The target was an endonuclease domain-containing protein from Saprospirales.

Target sequence: MTKSEACMWKYLLSRRQMKGYQFRRQRPIGSYIVDFVCLPLKLIIEVDGLTHESEDACRRDKKRDKRLSDMGFTTLRFSSWEVLNKIDDVSIIIGDWITSNALVPPPGPRQRGRS

Starting minibinder: QKPIKEAFRLYQKYYEKLREKGPSEERFFLFSNYFKNLLEELKNAKNEEEAKKILERYSRRFEKLVEKAEQ

This is the structural model for those sequences.
Amino acid sequence: MTKSEACMWKYLLSRRQMKGYQFRRQRPIGSYIVDFVCLPLKLIIEVDGLTHESEDACRRDKKRDKRLSDMGFTTLRFSSWEVLNKIDDVSIIIGDWITSNALVPPPGPRQRGRS
Amino acid sequence: QKPIKEAFRLYQKYYEKLREKGPSEERFFLFSNYFKNLLEELKNAKNEEEAKKILERYSRRFEKLVEKAEQ
Repeated sequence: MTKSEACMWKYLLSRRQMKGYQFRRQRPIGSYIVDFVCLPLKLIIEVDGLTHESEDACRRDKKRDKRLSDMGFTTLRFSSWEVLNKIDDVSIIIGDWITSNALVPPPGPRQRGRS
Repeated sequence: QKPIKEAFRLYQKYYEKLREKGPSEERFFLFSNYFKNLLEELKNAKNEEEAKKILERYSRRFEKLVEKAEQ
């Protein structure tokens, strides 16, 4: 678990704080394990380290995303730098995706303490 | 809704192009900031014509960012 992944979870995704949707960590989807997923939205969120990546690693990620897309999932990728330094922008971007793409309302409309 | 979905298609396209150019926290910071501003402008667009112009302007910004990554 990277620091940026922990930050994403703690500050944006856990406890239904992203517009009431439940996210899961390190979830198998098909043959892949994804950083974060919301199944009702079919939304995958990945946090990339911006370290040098091999050409083979990039090709594998492209194939992975294509296969997940064929299953109906959308992947939003963020750099570790953005998550650690610009968490509010990341929040806005995820929220806007949800607002424009959600077909199913979140369960549990009467929640206290949600912010 | 269609302009916002198109914006996210642009996001996916240019994120991958920048990622292929190697690590640069500054470029991804600029990319994320441009994309956030794109979303805000699209939410305030009065009609599809204005939204299309906004998308074209930001597409050029993303292309320039990729071009700088190649140099």

All structures and binding outcomes described here were predicted by computer, and none was measured in an experiment.

## Step 1: R19L

Substituting R19L in the binder's first helix reduced predicted binding. The arginine had formed salt bridges with the target's D48 and D61, despite lying near the positive R77. Leucine cannot pair with acidic side chains, which may explain why the variant could not be placed reliably on the target. The starting design remained the current lead.

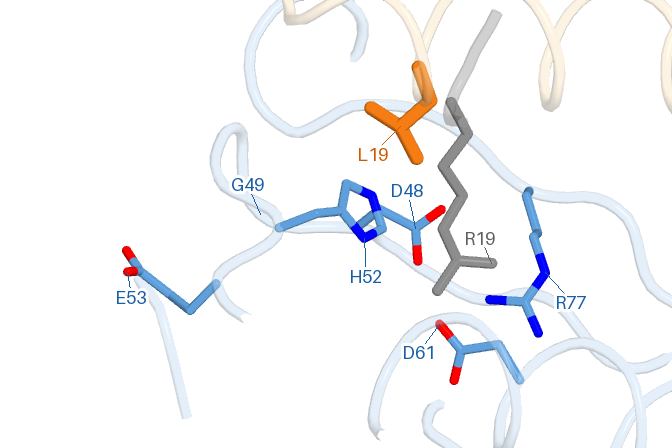
R19L near target D48, D61 and R77, with the old side chain gray, the new one orange and target residues blue. These views use one predicted model apiece and draw its polar contacts as dashes; the text counts only contacts that most of the models share.

## Step 2: F28V

Predicted binding fell with F28V, in the binder's second helix, and the substitution was dropped. The phenylalanine had rested against target S79, whereas the valine variant had no dependable binding pose. Valine's branched side chain suits helices poorly, a possible cause that the contacts alone could not establish.

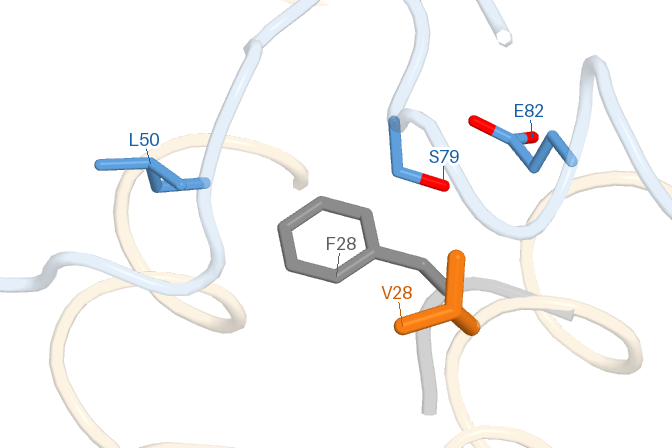
F28V beside target L50, S79 and E82.

## Step 3: K43S

K43S, farther along the second helix, also reduced predicted binding and was set aside. The lysine had made a salt bridge with target D96. Serine is short and uncharged, and losing that pairing plausibly left the complex without a well-defined arrangement.

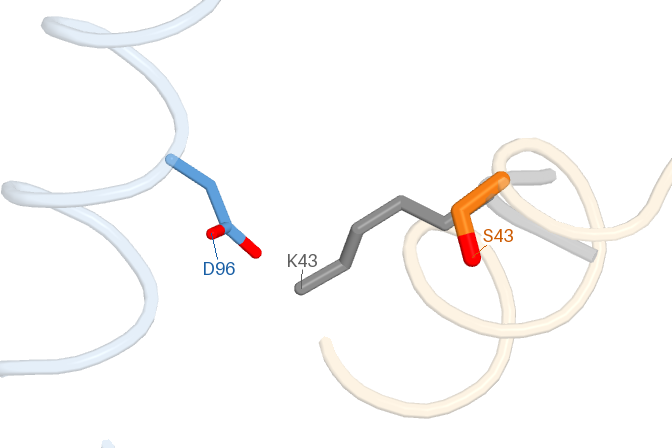
K43S and target D96.

## Step 4: F29M

With F29M in the second helix, predicted binding improved greatly, making this variant the current lead. Phenylalanine had packed against target W81 and K86; methionine kept those neighbors and also reached E82. Binder P23 and F28 gained contact with W81, while binder E16 lost its salt bridge to target R77 and its unfavorable closeness to D65. A flexible side chain may have let the binder settle better around the tryptophan.

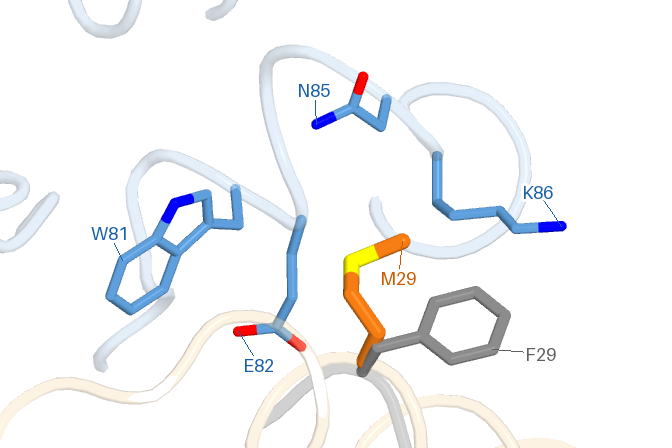
F29M among target W81, E82, N85 and K86.

## Step 5: Y11R

The first-helix substitution Y11R improved predicted binding and was carried forward. Like tyrosine, arginine hydrogen-bonded to the backbone of target R77, but it also lay against F78 and formed a salt bridge with E82. Adding a complementary charge while preserving the backbone bond probably accounted for the gain.

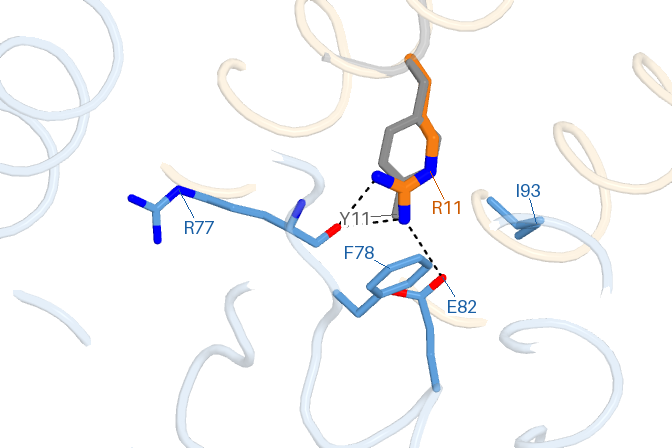
Y11R with target R77, F78, E82 and I93.

## Step 6: Y15R

Y15R, one helical turn along, reduced predicted binding, so the current lead kept its tyrosine. That residue had hydrogen-bonded to target D48 and the backbone of F78 and S79. Arginine instead made a salt bridge with D48 and bonded to the R77 backbone, still packing against R77 and F78. Binder R19, P23 and F28 each lost some packing, so the new charge pair may not have repaid the disturbance around it.

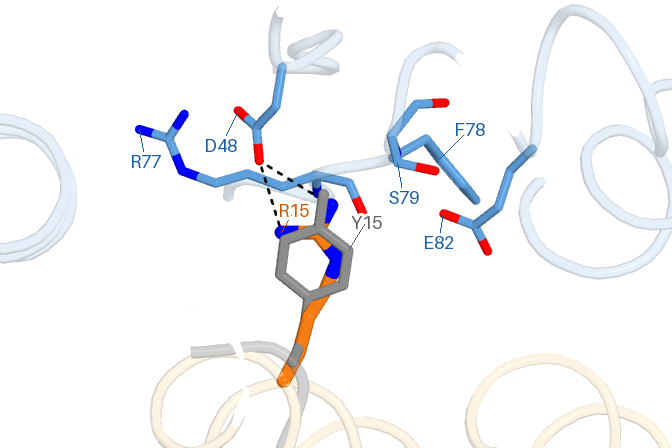
Y15R with target D48, R77, F78, S79 and E82.

## Step 7: E16D

Predicted binding was essentially unchanged by E16D in the first helix, and the substitution was not kept. In the current lead, glutamate touched target K62 and paired with R77, but also sat near the negative D65. The shorter aspartate made no lasting contact. Attraction and repulsion may have roughly canceled, leaving little to lose.

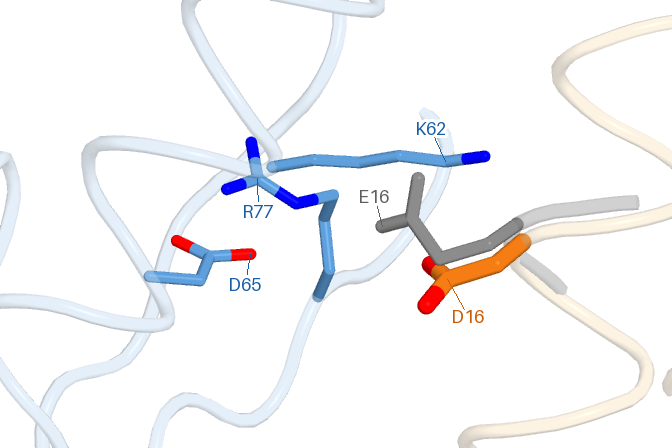
E16D near target K62, D65 and R77.

## Step 8: L39Y

L39Y, in the second helix, sharply reduced predicted binding and was discarded. Leucine had nestled against target I93 and D96, whereas tyrosine only grazed D96. Farther away, binder P23 lost contact with target W81, and binder M29 with N85 and K86. The bulky ring probably fitted poorly and shifted the helix.

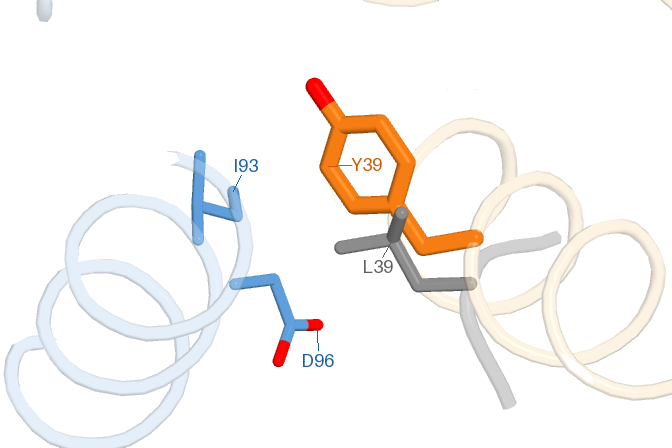
L39Y beside target I93 and D96.

## Step 9: K5R, Y15R and S32F

Together, K5R and Y15R in the first helix and S32F in the second improved predicted binding, and all three entered the current lead.

Binder K5 had scarcely reached target S100 and N101; R5 packed against both and hydrogen-bonded to the S100 backbone. Binder R15 traded the tyrosine's hydrogen bonds for one to the R77 backbone and salt bridges with D48 and E82, while binder R11 lost its own pairing with E82. Binder S32 had contacted just E82, but F32 spread across E82, K86, D89, V90 and I93, covering nonpolar surface beyond a serine's reach.

No substitution could be credited individually. Since Y15R alone had been unfavorable, the benefit presumably came from the other substitutions or from the combination.

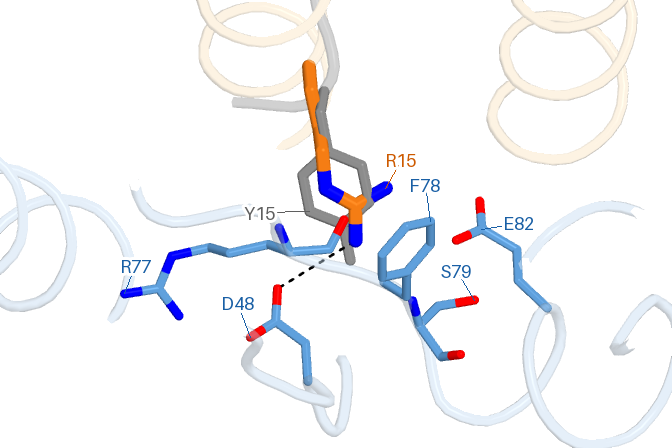
Y15R, one of this step's substitutions, with target D48, R77, F78, S79 and E82.

## Step 10: I4L, R19M and P23Q

Combining I4L and R19M in the first helix with P23Q in the following loop reduced predicted binding greatly, and none was retained. Binder I4 had packed against target S100, P23 had brushed T51, and R19 had paired with D48 and D61. The variant yielded no trustworthy pose. Losing the arginine's charge was a likely contributor, given step 1, although the other substitutions could also have mattered.

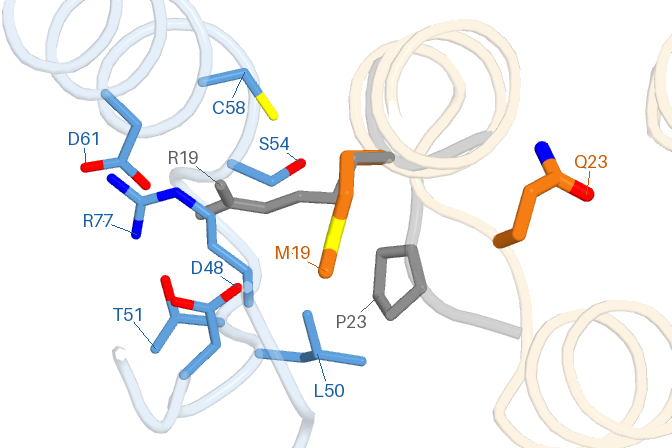
R19M and P23Q laid onto the earlier design's pose, near target D48, T51, C58 and D61.

## Step 11: K43L

A large drop in predicted binding followed K43L, so lysine stayed. It had both packed against target D96 and formed a salt bridge with it, while leucine made only glancing contact. With serine and leucine both unfavorable, this position appeared to need reach and positive charge.

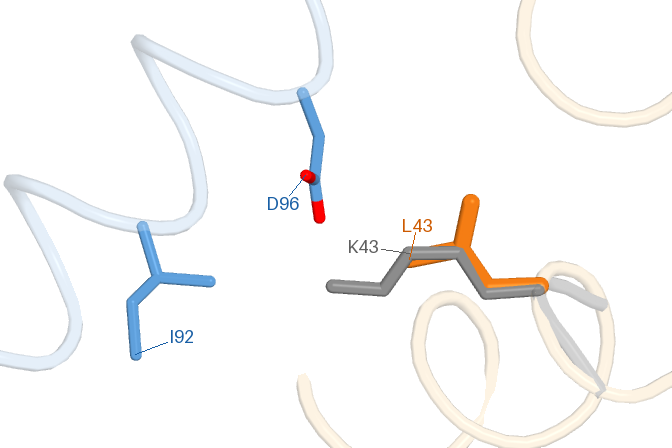
K43L near target I92 and D96.

## Step 12: F8K

F8K, in the first helix, strongly reduced predicted binding and was rejected. Phenylalanine had sat against target L76, I93, D96 and W97, a mostly hydrophobic patch. The lysine variant had no reliable pose, probably because a charged tip is costly to bury there, even with D96 nearby.

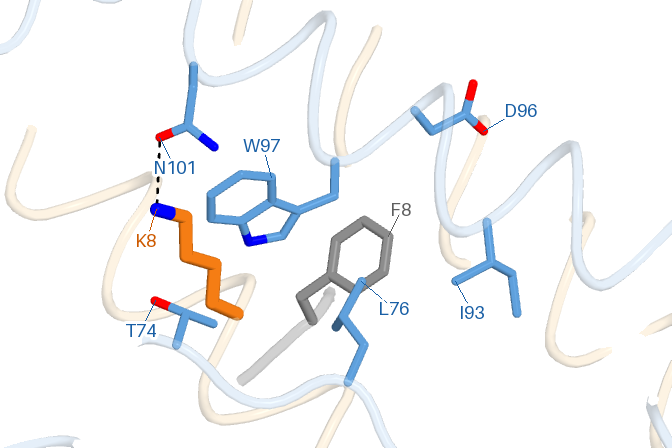
F8K among target L76, I93, D96 and W97.

## Step 13: R5F, F8H and R19L

Predicted binding was much reduced when R5F, F8H and R19L were made together in the first helix, and the current lead stood. Binder F5 lacked the arginine's hydrogen bond to target S100. Binder H8 still touched I93 and W97 but lost L76 and D96, and binder L19 packed against L50 in place of the salt bridges to D48 and D61. Each loss could have contributed, and their shares could not be separated.

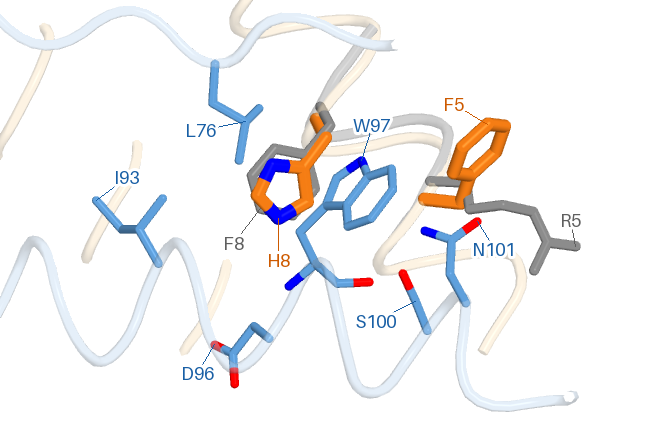
F8H and R5F with target L76, I93, D96, W97, S100 and N101.

## Step 14: F28A

F28A left predicted binding about the same and was not adopted. The phenylalanine by now lay against target L50, while alanine only skimmed E82. The ring therefore seemed dispensable in this design. Valine's earlier cost may have reflected its poorer fit to a helix, or the different design in which it was tried.

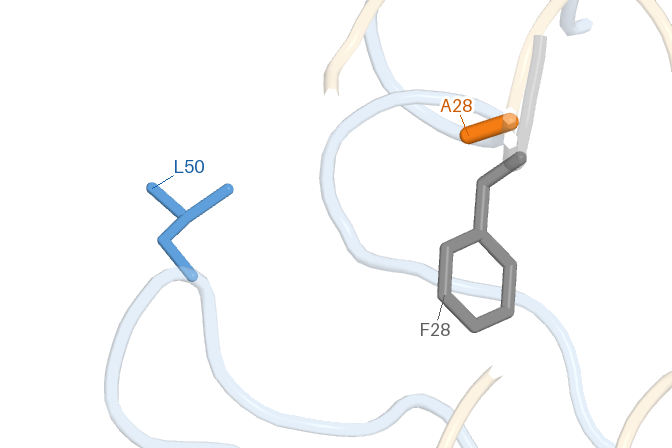
F28A beside target L50.

## Step 15: Q1H

At the binder's N-terminus, Q1H made no appreciable difference to predicted binding, and glutamine was retained. It had touched target S100 and hydrogen-bonded to its backbone; histidine packed against T99 and S100 without that bond. Chain ends are often mobile, so either contact may have been worth little.

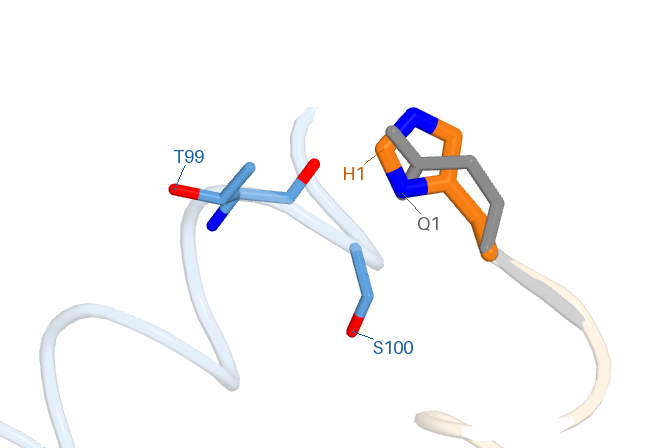
Q1H near target T99 and S100.

## Step 16: F8M

F8M reduced predicted binding and was not carried forward. Methionine preserved packing against target I93, D96 and W97 but lost the phenylalanine's contact with L76. Hydrophobic character probably made it less damaging than lysine, yet the broad aromatic ring appeared to fill this patch better.

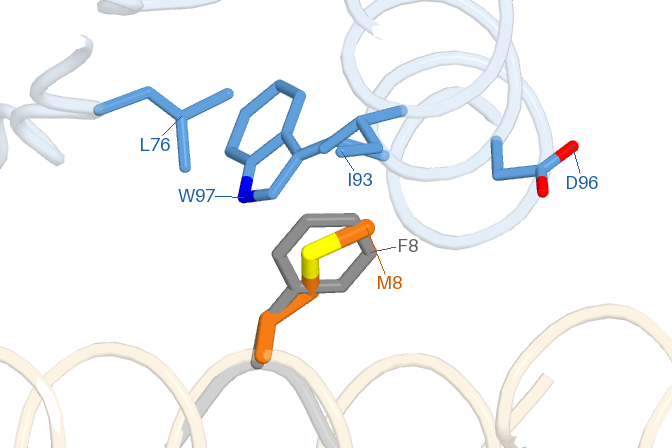
F8M with target L76, I93, D96 and W97.

## The final design and the target's preferences

The best design overall came from step 9 and carried K5R, Y11R, Y15R, F29M and S32F. Its modelled interface was confident, and its predicted binding was greatly improved over the start.

Final sequence: QKPIREAFRLRQKYREKLREKGPSEERFMLFFNYFKNLLEELKNAKNEEEAKKILERYSRRFEKLVEKAEQ

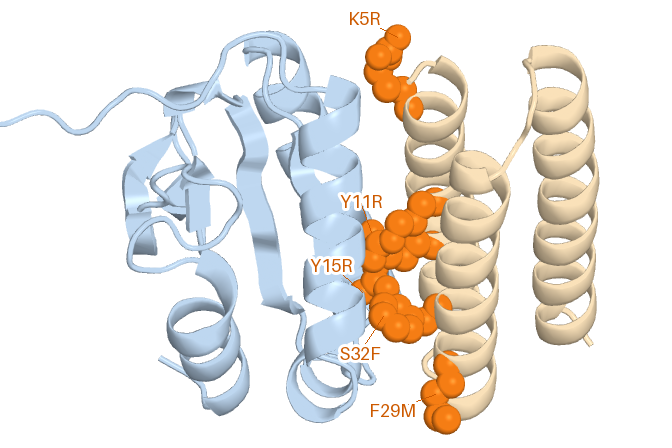
The final complex, with the target pale blue, the binder pale orange and side chains that differ from the start as orange spheres.

The predictions favored well-fitted hydrophobic side chains against the target's nonpolar surface: binder F8 over L76, I93 and W97, binder L39 against I93, and the flexible M29 beside W81. They also favored long, positive side chains facing the target's acidic residues, particularly binder R19 at D48 and D61, and binder K43 at D96.

Arginine was preferred at binder position 11, where it bonded to the target's R77 backbone. Binder R5, R15 and F32 were supported only as a group, and R15 was unfavorable alone. Binder positions 1, 16 and 28 each tolerated a substitution, although valine at 28 was unfavorable in the starting design.

The predictions argued against removing the charge at binder position 19 or 43, replacing the aromatic ring at 8 with a charged or slimmer side chain, and putting a bulky ring at 39.